# Designing an antibody Fv against a type I restriction-modification system subunit M N-terminal domain-containing protein from Micrococcales

Target sequence: MPSKPGANFIWSIANLLRGPYKPKEYGDVVLPMTILRRLDCVLAATKDAVLSEQKRSGDRTAKDLLDVKLRKAAKYSFYNTSPYTLPSLTGDSANIKANLLSYVDGFSDNVRDVFTRFGFEEQVQRLEEANALYLVVQESHRPSPTTREHGVRGRPPGDRRY

Starting heavy and light chains, each numbered sequentially: VH: QVQLVQSGAEVKKPGSSVKVSCKASGGSSSFSGNIYSWVRQAPGQGLEWMGGIFLLLDETNYAQKFQGRVTITADESTSTAYMELSSLRSEDTAVYYCARLTFSGAFDVWGQGTTVTVSS VL: DIQMTQSPSSVSTSVGDRVTITCRASQDISKMLAWYQQKPGKAPKLLIYDASNLESGVPSRFSGSGSGTDFTLTISTLQPEDFATYYCQQSRNEYLTFGGGTKVDIK

This is the structural model for those sequences.
Amino acid sequence: MPSKPGANFIWSIANLLRGPYKPKEYGDVVLPMTILRRLDCVLAATKDAVLSEQKRSGDRTAKDLLDVKLRKAAKYSFYNTSPYTLPSLTGDSANIKANLLSYVDGFSDNVRDVFTRFGFEEQVQRLEEANALYLVVQESHRPSPTTREHGVRGRPPGDRRY
Amino acid sequence: QVQLVQSGAEVKKPGSSVKVSCKASGGSSSFSGNIYSWVRQAPGQGLEWMGGIFLLLDETNYAQKFQGRVTITADESTSTAYMELSSLRSEDTAVYYCARLTFSGAFDVWGQGTTVTVSS
Amino acid sequence: DIQMTQSPSSVSTSVGDRVTITCRASQDISKMLAWYQQKPGKAPKLLIYDASNLESGVPSRFSGSGSGTDFTLTISTLQPEDFATYYCQQSRNEYLTFGGGTKVDIK
């Protein structure tokens, strides 16, 4: 059973990690799930426009031009072309791992690179093996009441210089 | 190793406000990926958590005692967190610490402290 | 808020003694408890996190135990540099609270 969502999203995730993770490792899950939550919330208003543009242009357009079209449809320097949203992932618990990874694969390259740098696929596998993945995703699906936009040509949330 | 360096001591009159800064430097993690909190200590007294900020989520939380009087903010471009306490009273005289809160819930890095004295 | 009660409030002791400090939570906090050492004029220093995990660089004479509501910090063989005030702190929820402190003084 998922615990109640609340203002302490971070602590709810940390509680699920107690046991299978060492406390030093909590950031390896908390940070990418936080970024995922923000991206899902920020992109929500333009997601349908992005999916429509992908359907209209996807097979007919070179990758670089398609990327420009999808950024215009999203109204950000990043987008997601997966039909999943973070809330919709919990509707299919049996396939949660495959669906979450498919959702992350739907991001533009600049966002996917962020999740690669966190080793997110490894963490998803580890969470599944610990029987914690569904609950972690469930704790993450509530939209933030406040979102921050990173400029017209700005970087996606979580993309910080190392 | 992350270091937290705070602004200098302040002397304030009752009813005024104070804003203390906390600049993070060093370390390998981004400023916005950390949780920064404020903890105060009145003379001869124990530690009292006031609130904190997690800039990546654009979320702040405050101890109920300080709700309405404290505002915690941060500026990623300068790697600086701020705590502003309004409507100061003499019992707000204390050393104010900023500290980094780990995801395990412990404060692993502390600033040097800022003494705020409220006197008429 | 979760109340944290430390005892004793102070203890007079000698170098070489075993010192035990207790911390009681007003409700179940699992293992979500940290211990700090503070010397006069200095910021607190993290000793123990998650009830029993020793922070890097902290001497092994410090140990923590407990779960639920009752927690203990132990200094097995007190050293001169261990005279300080010790605090517990819970993180079970987003409203963090500290214990009242235990001052460890030279006898």

Every structure and binding outcome here is a prediction; none of these binders has been made or tested.

## Trial 1: arginine in place of heavy Ser30, serine in place of heavy Gly105

Q: Ser30, in CDR-H1, has no steady target contact, and Gly105, in CDR-H3, grazes target Trp11. How do larger residues fare?

A: The variant comes out far behind the starting design in the prediction, with no reliable pose. Position 105 may lack room for a side chain, but neither change is isolated.

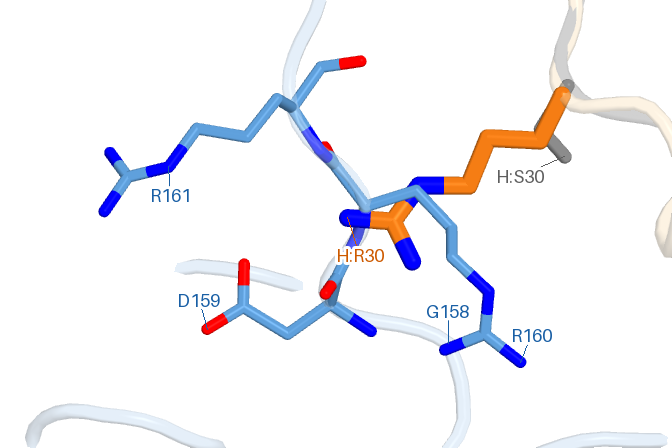
Arginine (orange) in place of heavy Ser30 (gray), overlaid on the earlier pose near target Gly158, Asp159, Arg160 and Arg161 (blue). The close-ups each come from a single predicted structure, whose polar contacts are dashed; only those that persist from model to model count as bonds in the text.

## Trial 2: threonine in place of heavy Phe54, tyrosine in place of light Leu96

Q: Phe54, in CDR-H2, rests against target Ile10, Leu31 and Thr34, while Leu96, in CDR-L3, brushes target Trp11. What happens?

A: This pair comes out far behind in the prediction, and its placement is uncertain. Threonine probably covers the largely hydrophobic patch poorly, though tyrosine could also cause crowding.

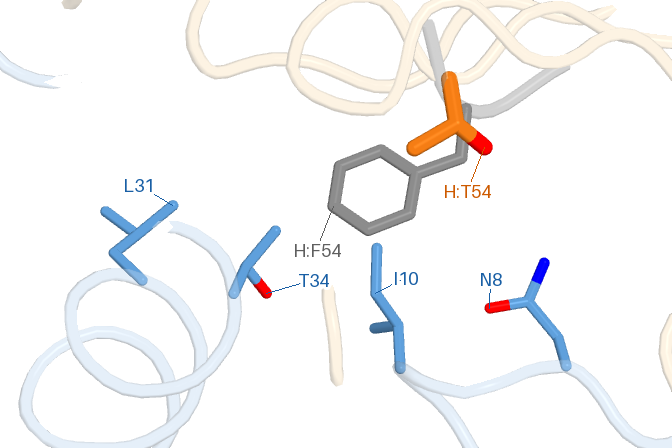
Threonine in place of heavy Phe54, with target Asn8, Ile10, Leu31 and Thr34.

## Trial 3: phenylalanine in place of heavy Leu56, leucine in place of heavy Thr102

Q: Leu56 lies against target Thr34 and Ile35, with a backbone hydrogen bond to target Arg38; Thr102 skims target Trp11. What does added bulk do?

A: The design comes out ahead in the prediction and becomes the current lead. In a shifted pose, Phe56 covers target Ile10, Leu31 and Thr34 and keeps the backbone bond, while Leu102 meets target Lys24. Heavy Phe54 moves to target Ala7 and Trp11, which heavy Ile35 also reaches. Burying more nonpolar surface plausibly helps, though the credit cannot be divided.

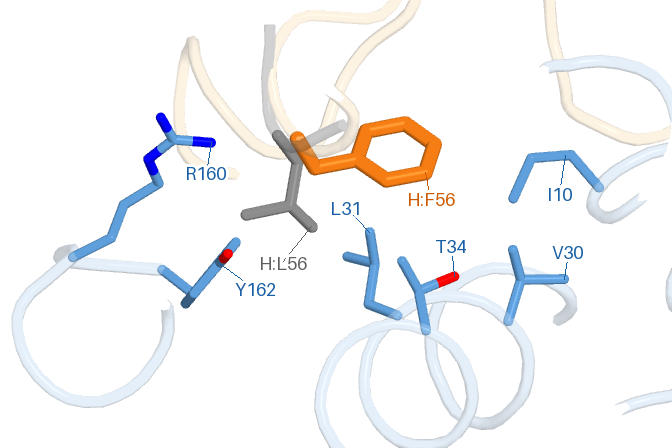
Phenylalanine in place of heavy Leu56, the old binder overlaid on the new pose, with target Ile10, Leu31 and Thr34.

## Trial 4: proline in place of heavy Phe103, serine in place of heavy Asp108

Q: Phe103 nestles among target Ile10, Tyr26, Gly27, Val30 and Leu31, and Asp108 forms a salt bridge with target Lys24. How does the variant compare?

A: In the prediction it comes out far behind the current lead, without a dependable pose. Proline probably underfills this helical pocket and constrains the loop; removing the charge may contribute.

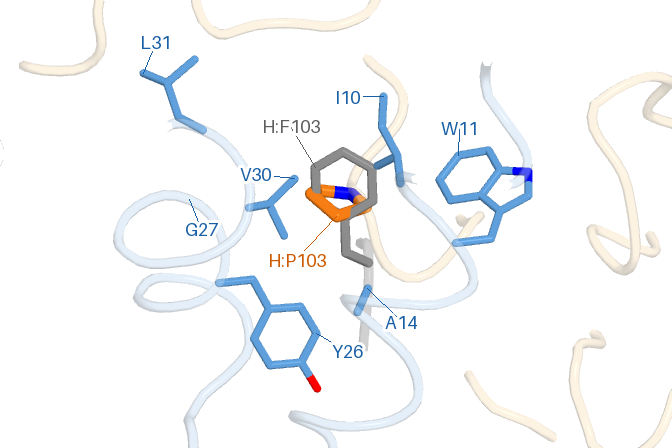
Proline in place of heavy Phe103, with target Ile10, Tyr26, Gly27, Val30 and Leu31.

## Trial 5: valine in place of heavy Leu57, alanine in place of heavy Thr60

Q: Leu57 touches target Pro5, Gly6 and Ile10 and has a backbone bond to target Lys4; Thr60 has no lasting contact. What does trimming both do?

A: The trimmed design comes out ahead in the prediction, and both changes are kept. Val57 retains target Gly6 and Ile10, while Ala60 makes no steady contact. Heavy Phe54 regains target Ile10, and heavy Phe56 trades it for target Ile35. Light Arg92 gains a backbone bond to target Asn15, although the bonds to target Arg38 and Lys24 disappear. Smaller residues may let CDR-H2 settle more snugly.

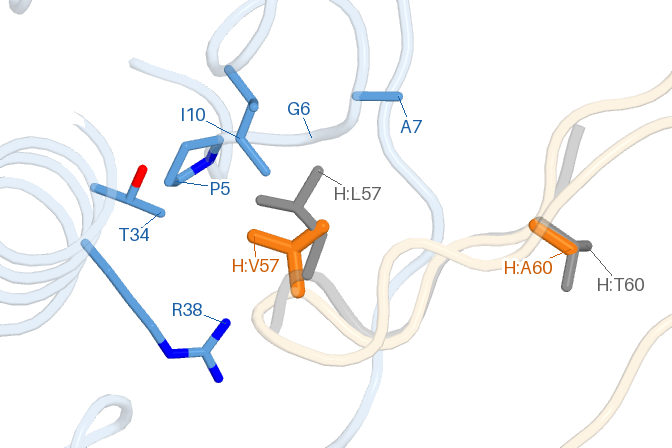
Valine in place of heavy Leu57 and alanine in place of heavy Thr60, with target Pro5, Gly6 and Ile10.

## Trial 6: arginine in place of heavy Ser30, threonine in place of heavy Ser104

Q: Ser30 still has no steady partner. Ser104 sits against target Pro23 and Tyr26, its backbone bonded to target Arg18. What follows?

A: The pair comes out behind in the prediction. Arg30 finds no partner and Thr104 keeps serine's contacts, but others lapse, including light Arg92 with target Asn15. Threonine's branch may crowd the site, though arginine could share the blame.

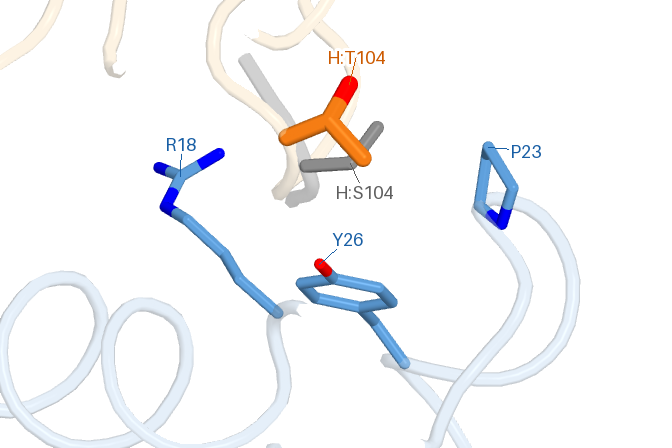
Threonine in place of heavy Ser104, with target Arg18, Pro23 and Tyr26.

## Trial 7: isoleucine in place of heavy Ala106

Q: Ala106, in CDR-H3, makes no steady target contact. Does a larger side chain matter?

A: Isoleucine comes out ahead in the prediction and joins the current lead. It reaches target Pro23, as heavy Leu102 now does too. Heavy Ser104 gains a hydrogen bond to that proline's backbone, and light Glu94 bonds to target Asn8. Enclosing the nonpolar proline ring is the likely benefit.

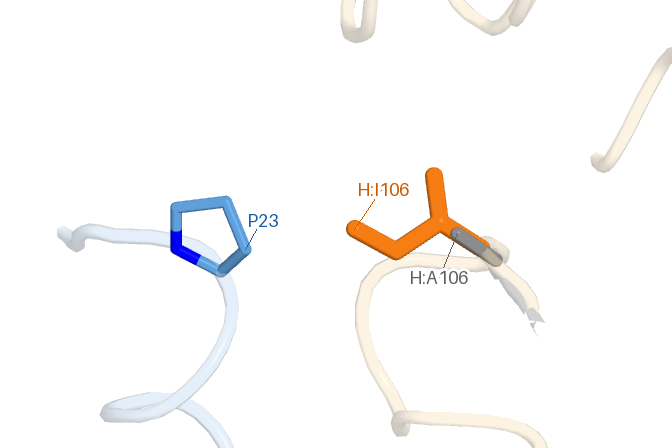
Isoleucine in place of heavy Ala106, with target Pro23.

## Trial 8: histidine in place of light Tyr49

Q: Framework residue Tyr49 leans on target Pro23. How does a different ring do?

A: The prediction puts it about level, so the current lead stays. Histidine also touches target Pro23, suggesting that either flat ring serves.

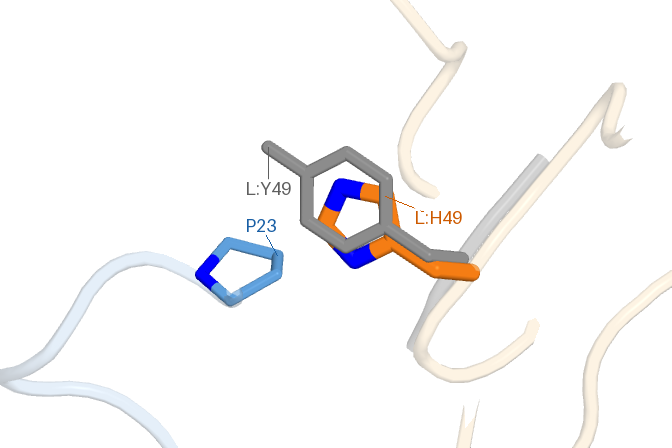
Histidine in place of light Tyr49, with target Pro23.

## Trial 9: alanine in place of heavy Ser104

Q: Besides touching target Arg18, Pro23 and Tyr26, Ser104 now bonds to the proline's backbone. What is its hydroxyl worth?

A: Alanine comes out roughly even in the prediction and is not kept. It loses that bond but preserves the packing and its own backbone bond to target Arg18, so the hydroxyl appears dispensable.

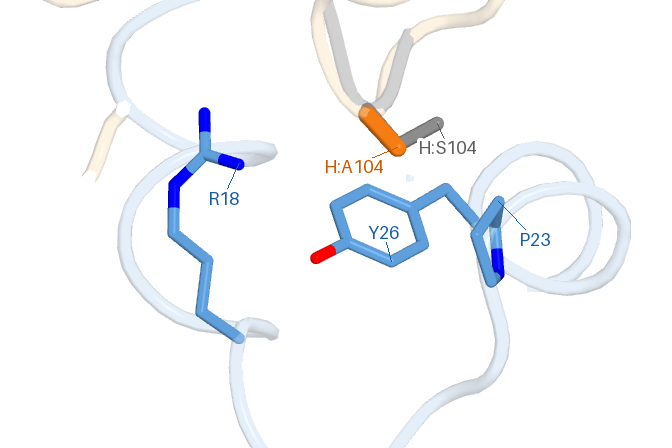
Alanine in place of heavy Ser104, with target Arg18, Pro23 and Tyr26.

## Trial 10: glutamate in place of heavy Leu101

Q: Leu101 presses against target Trp11. What does a charge do here?

A: Glutamate comes out far behind in the prediction. It hardly touches the tryptophan, the pose shifts, and heavy Ile35 and Phe54 lose that ring too. A new salt bridge between light Glu55 and target Lys24 does not compensate. A carboxylate probably disrupts this hydrophobic cluster because it is costly to bury.

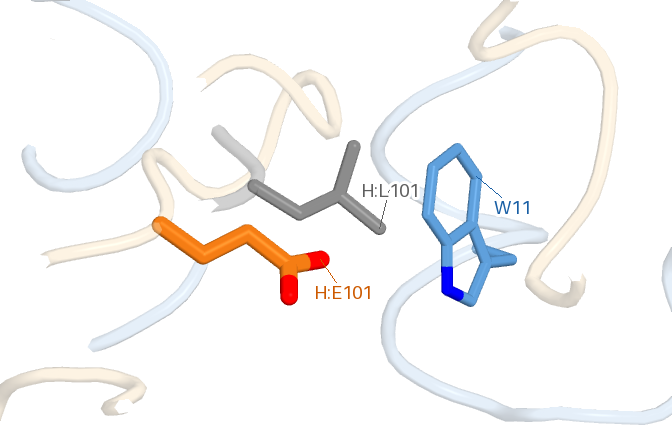
Glutamate in place of heavy Leu101, with target Trp11.

## Trial 11: aspartate in place of light Met32, phenylalanine in place of light Tyr49

Q: Met32, in CDR-L1, contacts target Asn15 and Arg18, and Tyr49 contacts target Pro23. Where does this pair land?

A: It ties, approximately, in the prediction, and neither change is kept. Asp32 forms a salt bridge with target Arg18 but leaves Asn15, while Phe49 stays on target Pro23. Lost packing, including light Asp50 against target Arg18, may offset the new bridge.

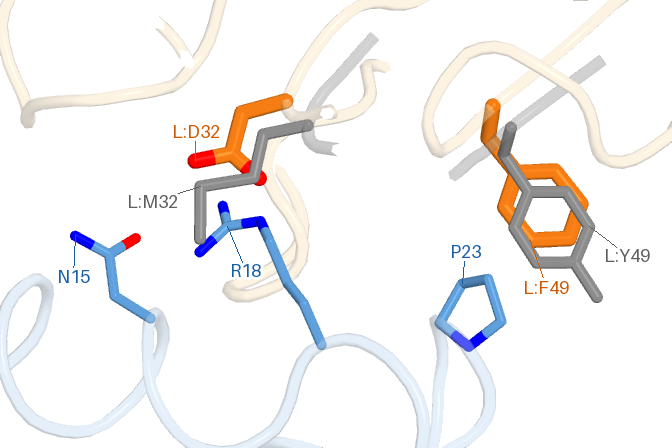
Aspartate in place of light Met32 and phenylalanine in place of light Tyr49, with target Asn15, Arg18 and Pro23.

## Trial 12: threonine in place of heavy Ala60, phenylalanine in place of light Tyr95

Q: Ala60 has no steady contact, while Tyr95 touches target Arg148 in a loop. What is the effect?

A: The predicted standing hardly moves, and the current lead remains. Neither new residue holds a contact, and light Glu94 loses its bond to target Asn8, so those interactions seem minor. Tolerating Thr60 again hints that Val57 mattered more in trial 5.

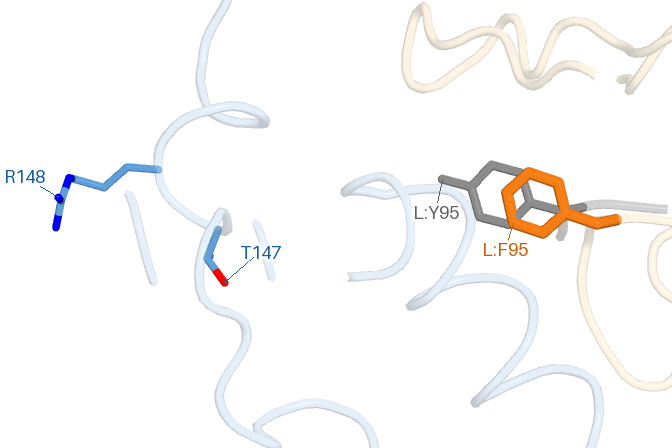
Phenylalanine in place of light Tyr95, with target Thr147 and Arg148.

## Trial 13: aspartate in place of heavy Asn61, valine in place of heavy Arg100

Q: Asn61 lacks a steady partner, and Arg100 sits near the like-charged target Lys24. How does a more negative binder fare?

A: It comes out behind in the prediction. Asp61 grazes target Ala7, Val100 has no steady contact, and the pose shifts, costing light-chain contacts with target Trp11 and Asn15. Arg100 may support its loop despite the repulsion, but the changes cannot be separated.

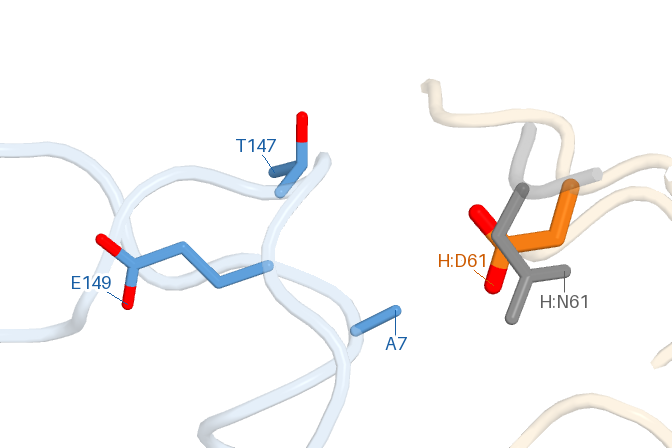
Aspartate in place of heavy Asn61, with target Ala7, Thr147 and Glu149.

## Trial 14: arginine in place of heavy Asp58, isoleucine in place of heavy Leu102

Q: Asp58 touches target Arg153, and Leu102 spans target Pro23 and Lys24. What results?

A: The variant comes out about even in the prediction and is set aside. The pose shifts: Arg58 meets target Tyr162, Ile102 keeps leucine's partners, and heavy Ile106 leaves target Pro23. The target's tail seems undemanding, although opposing effects could cancel.

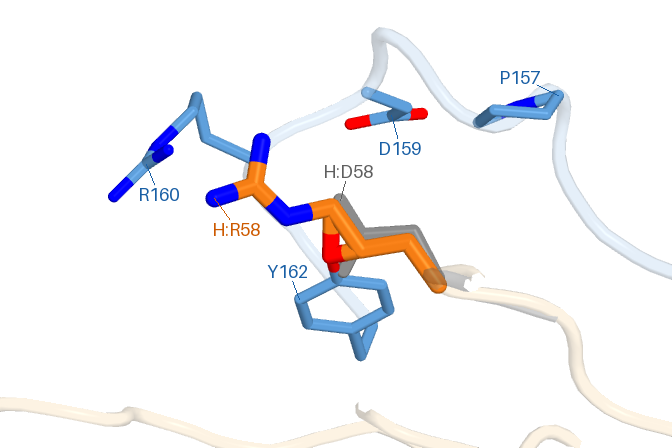
Arginine in place of heavy Asp58, the old binder overlaid on the new pose, with target Pro157, Asp159, Arg160 and Tyr162.

## Trial 15: tyrosine in place of heavy Ser104, glutamate in place of light Asp50

Q: Ser104 adjoins target Arg18, Pro23 and Tyr26, and Asp50, in CDR-L2, forms a salt bridge with that arginine. How do longer side chains do?

A: Together they come out behind in the prediction. Glu50 keeps the bridge, and Tyr104 loses serine's bond to the target Pro23 backbone. Since alanine lost that bond harmlessly, bulk is a likelier cause, fitting the threonine result, though glutamate may contribute.

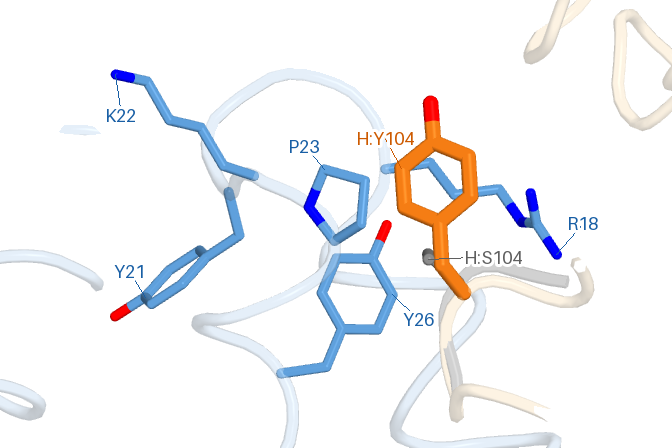
Tyrosine in place of heavy Ser104, with target Arg18, Tyr21, Lys22, Pro23 and Tyr26.

## Trial 16: methionine in place of light Asn93

Q: Asn93, in CDR-L3, makes a backbone hydrogen bond to target Trp11. Does its side chain matter?

A: Methionine comes out behind in the prediction. It holds no steady contact, and heavy Ile35 also loses target Trp11. Asparagine may shape the loop so that its backbone can bond.

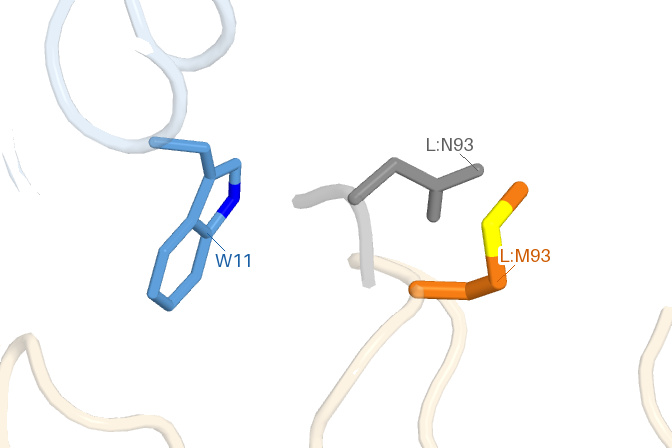
Methionine in place of light Asn93, with target Trp11.

## The final design

The best design, from trial 7, carries heavy Phe56, Val57, Ala60, Leu102 and Ile106. It comes out far ahead of the start in the prediction, with a confidently modelled interface.

Final sequences: VH: QVQLVQSGAEVKKPGSSVKVSCKASGGSSSFSGNIYSWVRQAPGQGLEWMGGIFLFVDEANYAQKFQGRVTITADESTSTAYMELSSLRSEDTAVYYCARLLFSGIFDVWGQGTTVTVSS VL: DIQMTQSPSSVSTSVGDRVTITCRASQDISKMLAWYQQKPGKAPKLLIYDASNLESGVPSRFSGSGSGTDFTLTISTLQPEDFATYYCQQSRNEYLTFGGGTKVDIK

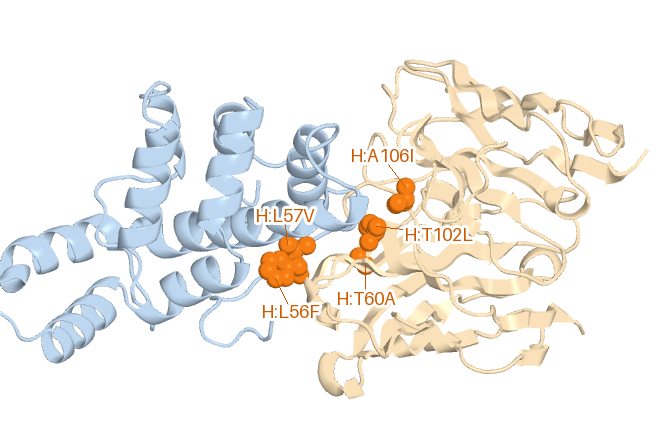
The final complex, with the target pale blue, the binder pale orange and the changed side chains as orange spheres.

## What this target wants

The predictions favor hydrophobic coverage of the target's helices. Aromatic heavy Phe54, Phe56 and Phe103, with compact Val57, cover the surface around target Ile10, Leu31 and Thr34. Target Trp11 suits nonpolar heavy Leu101 and backbone bonds from light Ser91 and Asn93. Target Pro23 suits aliphatic side chains at heavy 102 and 106 and a ring at light 49. Heavy 104 appears best kept small, and acidic light Asp50 complements target Arg18.

The clearest predicted liabilities are glutamate at heavy 101 and methionine at light 93. Paired changes also caution against removing the rings at heavy 54 and 103, enlarging heavy 104 or 105, and replacing heavy Arg100. Adding a salt bridge or rearranging contacts with the target's tail brings no predicted gain in these trials.